The target is thioredoxin, with the sequence: MTTTHSIPVVDDDHFTAEVLEAERPVLVDFTAAWCPPCRMMKPVLEELAAERDDLAIVQVDVEDSTITAARYGVLSMPTFILFRGGAPVTQLVGARPKRRLERELDAVL

The starting minibinder has the sequence: SLSREQIRAIVRFRRAMYKLLRGNVRRVMAEGTGEERRDFLRHTRKFKRKLRRFARENGIEDEVREFIEAVERLP

A model of the two together, with the target as the first chain:
Amino acid sequence: MTTTHSIPVVDDDHFTAEVLEAERPVLVDFTAAWCPPCRMMKPVLEELAAERDDLAIVQVDVEDSTITAARYGVLSMPTFILFRGGAPVTQLVGARPKRRLERELDAVL
Amino acid sequence: SLSREQIRAIVRFRRAMYKLLRGNVRRVMAEGTGEERRDFLRHTRKFKRKLRRFARENGIEDEVREFIEAVERLP
């Protein structure tokens, strides 16, 4: 995995290939451009992506990818869902500090 | 094509998003910067447009009529 300053955005059409069929666990950030707590999390996710090779991190814009957001019951933002083996394994609702997010991910990875 | 269950899930999602937008109207319109207000209005217009399209394409305009009317009252 190469280090990047931006987190890839995945839409409804690519979600299966990029998330459900991925070889590594994928942390999905369900986000919206207008959402201030979502914006606060972007640098946290970029740091995690730069530091870790044990998962991929992507964003899903809930306004553009409504089918995916609805499928996984996303009703608040940001919502983070860790997918492994094609299935959600944890769901975390709300912005949180980097250390807390890391702890929560480590508990299931 | 979407199943009936998928359509209901998307309507439920849209209602949740409406509540979030509505809950922020007063703050953004009264206290926001010009840029924040413009961004908010851009997002509400997009939300209105996508809801109307979704309802029309899936034949549920009558079922969600009151919801559409409420959303159209957003600034």

All structures and binding effects described here come from computational prediction rather than measurement.

Variant 1, L20M: predicted binding holds steady versus the template, meaning the best design so far and at this point the starting one. L20, in the binder's first helix, only grazes target W34 and M77, whereas the longer methionine rests against both. The closer contact brings no evident advantage, and leucine stays.

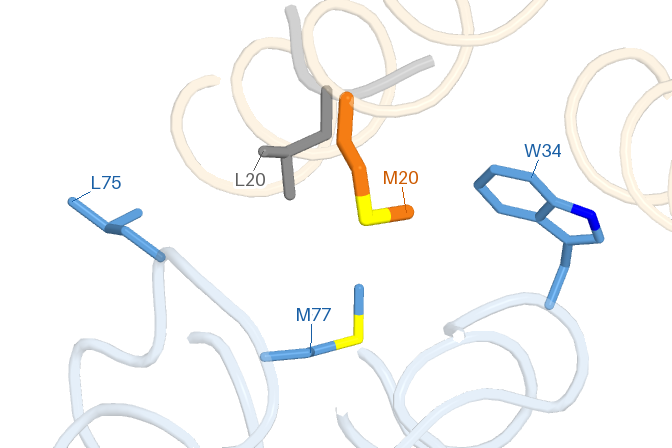
L20M is shown with the old side chain in gray, the new one in orange, and target W34, L75 and M77 in blue. These views use one predicted model apiece and draw its polar contacts as dashes; only those that persist from model to model count as bonds in the text.

For the H43R variant, the predicted result is a large loss of binding relative to the template. H43, in the binder's second helix, lies against target A33 and W34. With arginine there, the binder cannot be placed reliably on the target. A compact ring probably suits this loop better than a long, charged chain, and H43 is retained.

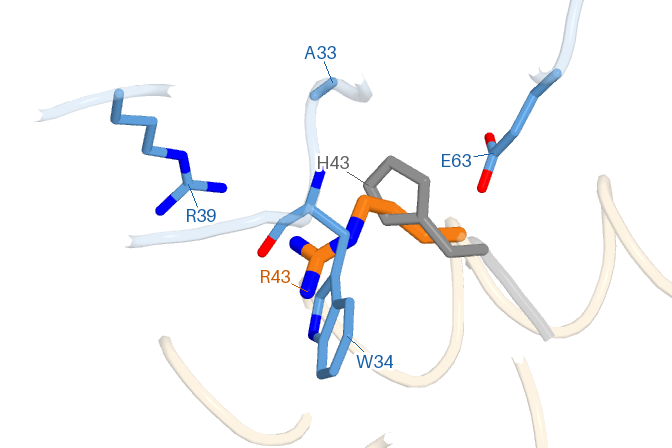
H43R is laid onto the template's pose, beside target A33, W34, R39 and E63.

In the modelled complex, I10L is a strongly affinity-reducing mutation. I10, in the binder's first helix, meets T66 and A70 on a target helix, and the leucine variant has no well-defined binding mode. The two side chains are equal in size but branch at different carbons, which suggests that shape matters here as well as hydrophobicity. Isoleucine stays.

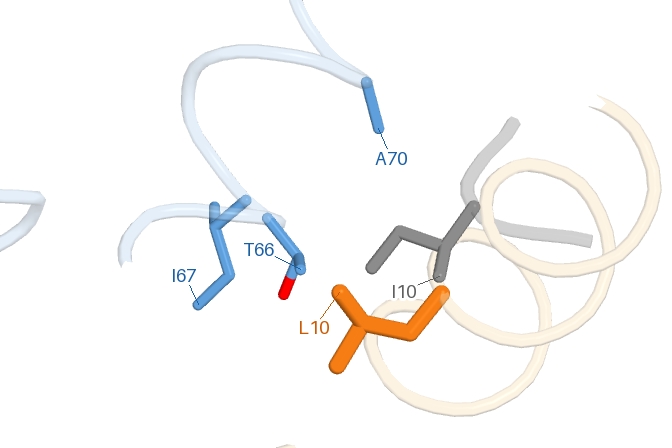
I10L is shown with target T66, I67 and A70.

Variant 4, R14P: predicted binding deteriorates sharply versus the template. Binder R14 forms a hydrogen bond to target T66, and its replacement leaves the arrangement of the complex uncertain. Proline cannot supply that bond and also lacks the backbone NH that a helix relies on, so it may distort the first helix. The mutation is dropped.

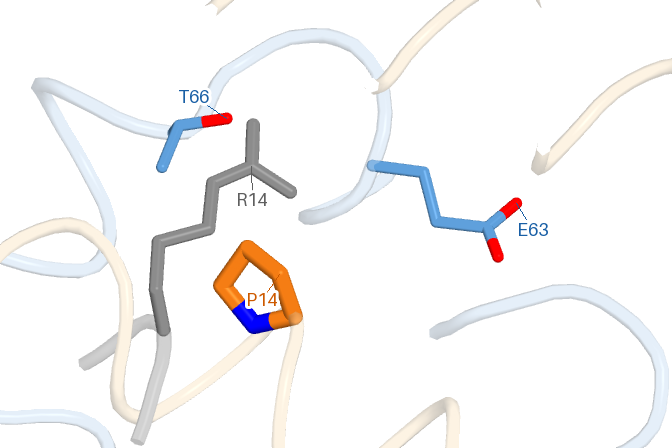
R14P is shown with target E63 and T66.

When binding is computed for the A16M variant, the result is a large loss relative to the template. The methyl group of A16, on the binder's first helix, sits against target L75. Methionine yields no dependable model of the complex, possibly because it needs more room than this close approach allows. A16 is kept.

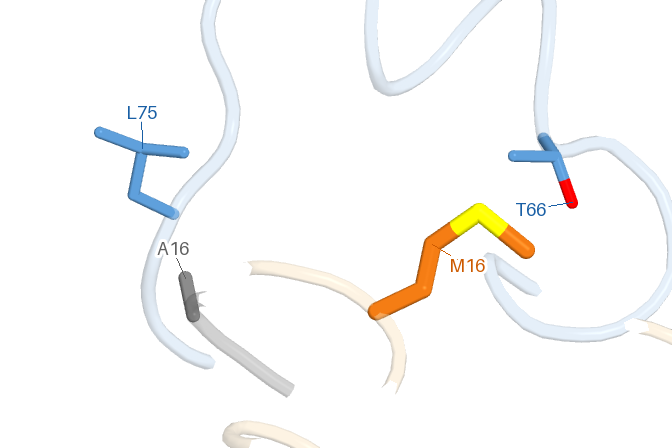
A16M is laid onto the template's pose, beside target T66 and L75.

At the same position, A16L is predicted to be an affinity-reducing mutation, though less severely so. Again the snug contact of alanine with target L75 gives way to an uncertain placement. With both a flexible and a branched hydrophobic replacement disfavored, limited space is the likeliest explanation, and alanine remains.

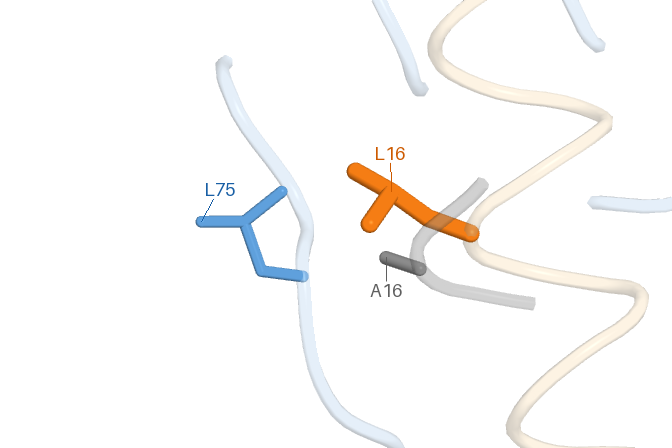
A16L is shown with target L75.

Variant 7, F13H: predicted binding improves greatly over the template. F13, in the binder's first helix, lies among target V62, T66, A69 and V74. Histidine exchanges the T66 contact for A70, keeps the others, and adds a hydrogen bond to the backbone of target V74. Farther along the helix, binder M17 gains contact with target L75, and binder L20 with target W34 and S76.

Loops often leave backbone polar groups available for pairing. Histidine can satisfy such a group while still presenting a flat ring to nonpolar neighbors, which plausibly accounts for the gain. F13H enters the template.

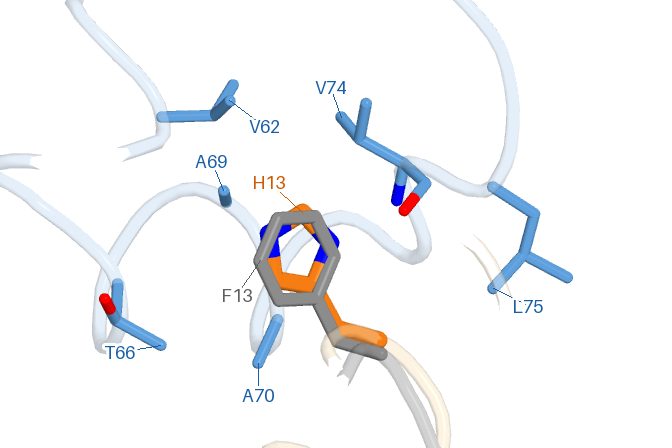
F13H is shown with target V62, T66, A69, A70, V74 and L75.

For the K50Y variant, the computed result is a large loss of binding relative to the new template. K50, in the binder's second helix, forms a salt bridge with target D64 and a hydrogen bond to the backbone of target E63. Tyrosine gives up both and leans on target T66. The first helix adjusts too: binder R14 gains a hydrogen bond to the E63 backbone, binder M17 trades target L75 for V62, and binder I10 loses target A70. The new contacts apparently cannot replace a positive charge beside this acidic loop, and K50 stays.

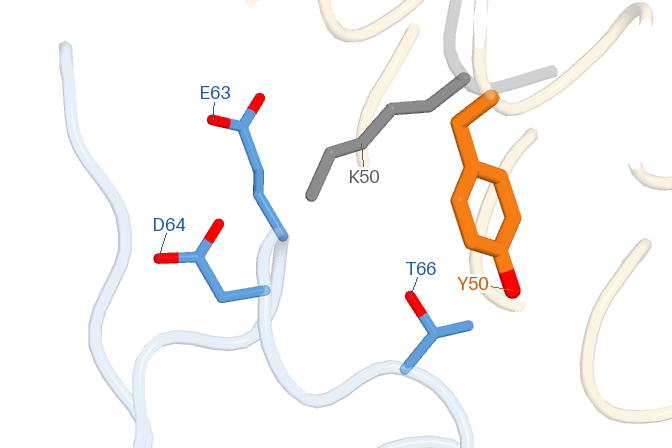
K50Y is shown with target E63, D64 and T66.

For the binder in complex with the target, R12Y is predicted to be an affinity-enhancing mutation. R12, in the first helix, makes only glancing contact with target L75, whereas tyrosine settles against it. Binder R14 also gains a hydrogen bond to the backbone of target V62, and binder M17 comes into contact with that valine. An aromatic face is probably a better partner for leucine than a charged side chain is. R12Y joins F13H in the template.

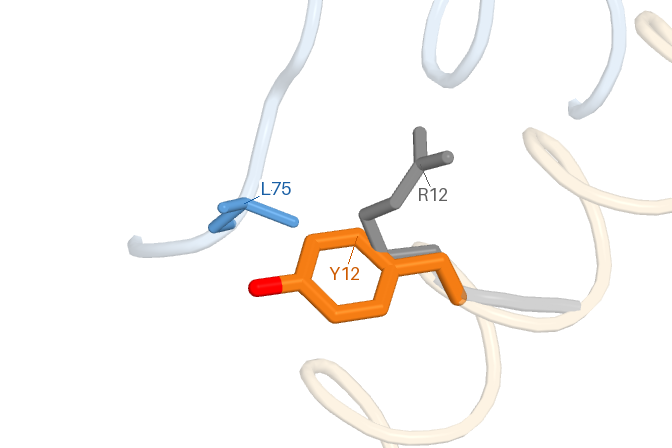
R12Y is shown with target L75.

Variant 10, M17K: predicted binding deteriorates steeply versus the template. M17, in the binder's first helix, now nestles among target V62, L75 and M77, and the lysine variant finds no convincing placement. Lysine has a similar reach, but burying its charge among nonpolar groups is likely to be costly. Methionine is retained.

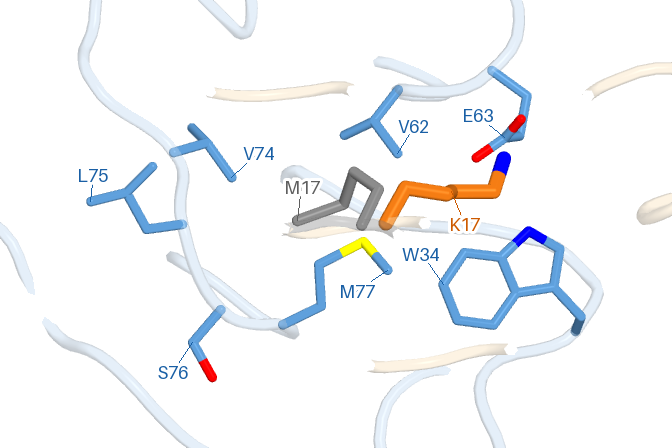
M17K is laid onto the template's pose, among target residues including V62, L75 and M77.

When binding is computed for the reversion H13F, the result is a large loss relative to the template. Phenylalanine cannot form the hydrogen bond to the target V74 backbone. Its ring still meets target V62, but lies against L75, S76 and M77 in place of A69, A70 and V74. Binder R14 loses its bond to the target V62 backbone and its salt bridge with target E63, and binder M17 also parts from V62. These shifts suggest that histidine helps set the position of the whole first helix. H13 stays.

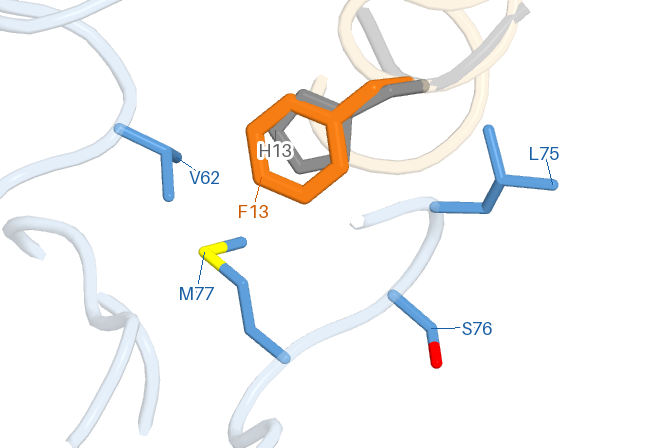
H13F is shown with the old binder laid onto the new pose, beside target V62, L75, S76 and M77.

In the modelled complex, F47Y is a strongly affinity-reducing mutation. At this position in the binder's second helix, either ring only brushes target E63, so the local contacts do not explain the result. The effect may be indirect, since binder R14 shifts its hydrogen bond from the target V62 backbone to T66, and binder M17 loses V62. The mutation is not carried forward.

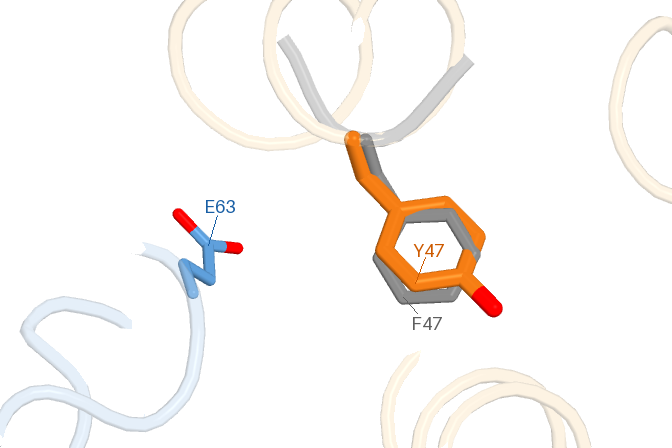
F47Y is shown with target E63.

Variant 13, F47L: predicted binding falls far below that of the template. Although binder F47 hardly reaches target E63, replacing it with leucine leaves the binding mode unresolved. So slight a contact cannot readily account for this, and the ring may instead support the binder's own structure. F47 is kept.

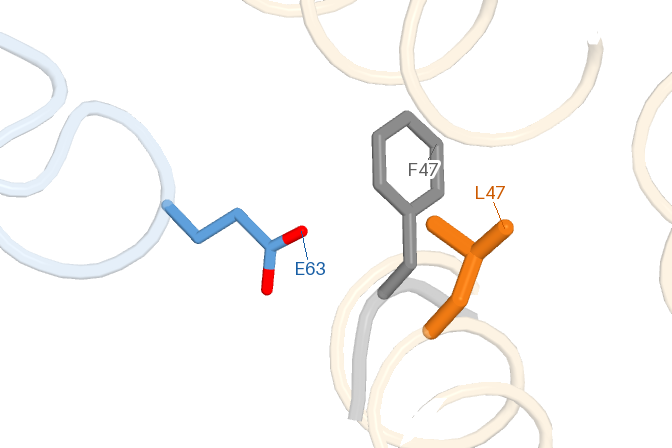
F47L is shown with target E63.

For the F40M variant, the predicted result is a gain in binding over the template. Both side chains reach from the binder's second helix to target W34, so the contacts alone do not distinguish them. The flexible, sulfur-containing methionine may adapt to the indole ring better than a rigid phenyl group does. F40M is added to the template.

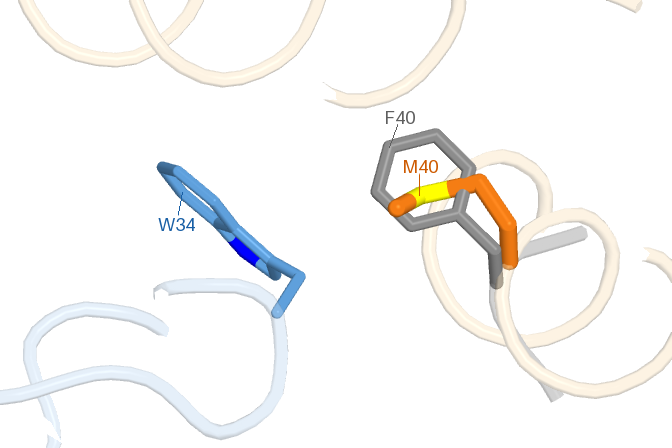
F40M is shown with target W34.

On this background, F47N is predicted to be a strongly affinity-reducing mutation. Binder F47 now rests against target E63, and asparagine replaces that contact with a hydrogen bond. Meanwhile, binder R14 loses both its salt bridge with E63 and its bond to the target V62 backbone. Taken with the tyrosine and leucine variants, this suggests that an unsubstituted aromatic ring helps keep the surrounding interactions in place. Phenylalanine remains.

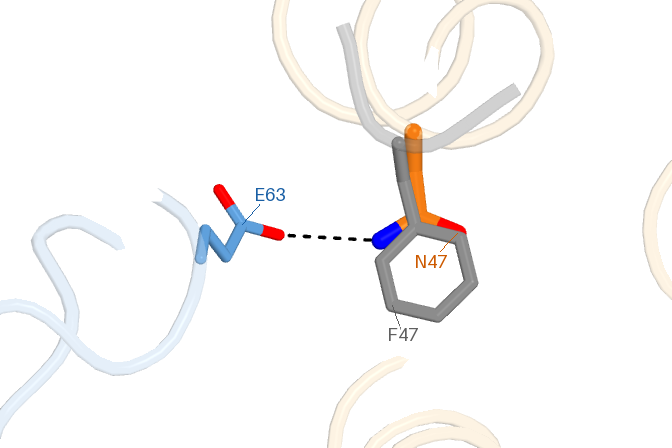
F47N is shown with target E63.

Variant 16, I10L on the current template: predicted binding deteriorates greatly. Here binder I10 contacts target I67 and A70, while leucine contacts T66 and I67. Binder L2 also loses target I67, and binder H13 loses its packing against target V62 and V74. Leucine is thus disfavored on both backgrounds, consistent with a need for the particular shape of isoleucine, which is retained.

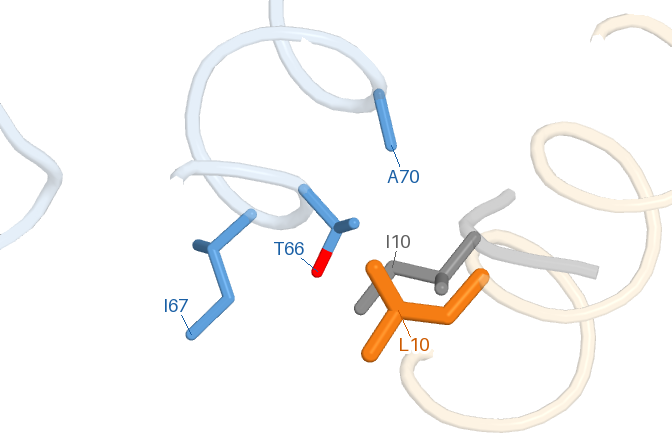
I10L is shown on the current template with target T66, I67 and A70.

When binding is computed for the R27K variant, the result is approximate parity with the template. R27, in the binder's first helix, only skims target P36, and lysine makes no persistent contact with the target. Exchanging one positive residue for another at the rim appears to matter little, and the template is unchanged.

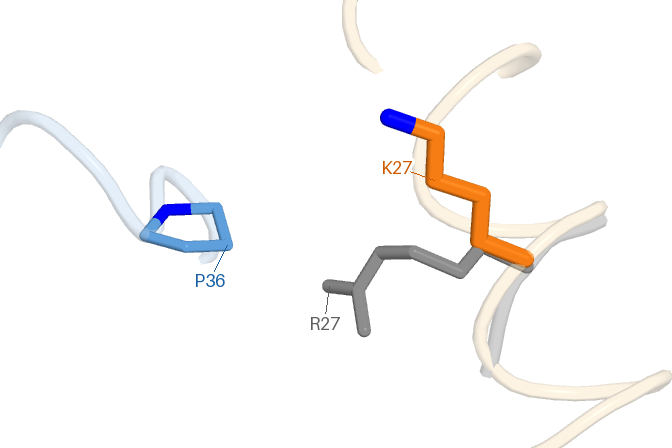
R27K is shown with target P36.

The best design of the series carries R12Y, F13H and F40M. It is predicted to bind far better than the starting design, and its interface is modelled with confidence. Its sequence is: SLSREQIRAIVYHRRAMYKLLRGNVRRVMAEGTGEERRDMLRHTRKFKRKLRRFARENGIEDEVREFIEAVERLP

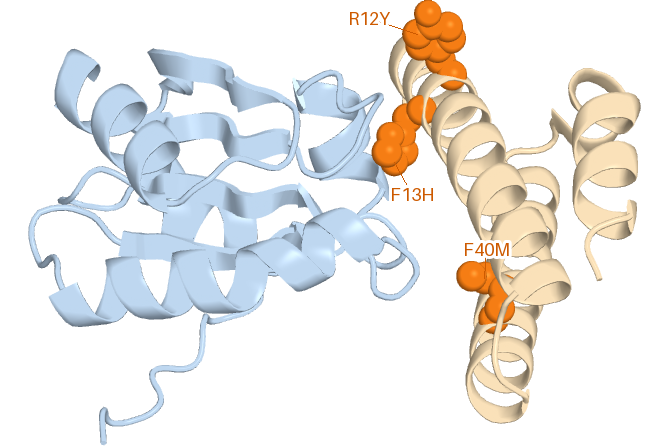
The whole final complex is shown with the target in pale blue, the binder in pale orange, and the side chains changed by R12Y, F13H and F40M as orange spheres.

Against this face of thioredoxin, the predictions favor close nonpolar packing combined with hydrogen bonds to the target's loop backbone. On the binder's first helix, position 13 prefers histidine, which both fits among target V62, A69, A70 and V74 and bonds to the V74 backbone. Binder R14 complements it by engaging the target V62 backbone and E63. Around them, the favored binder residues are isoleucine at 10 against the target helix, tyrosine at 12 and a small alanine at 16 against target L75, and an uncharged methionine at 17 among target V62, L75 and M77.

Target W34 is surrounded by binder L20, L21, M40 and H43, with methionine preferred over phenylalanine at 40. The acidic target loop at E63 and D64 is matched by the positive charges of binder K46 and K50, while binder position 47 favors phenylalanine over every alternative tried, despite its modest direct contact.

Conservative exchanges at binder positions 20 and 27 make little predicted difference. The predictions argue against altered branching at 10, phenylalanine at 13, proline at 14, added bulk at 16, a long charged side chain at 17 or 43, and trading the charge at 50 for an aromatic ring.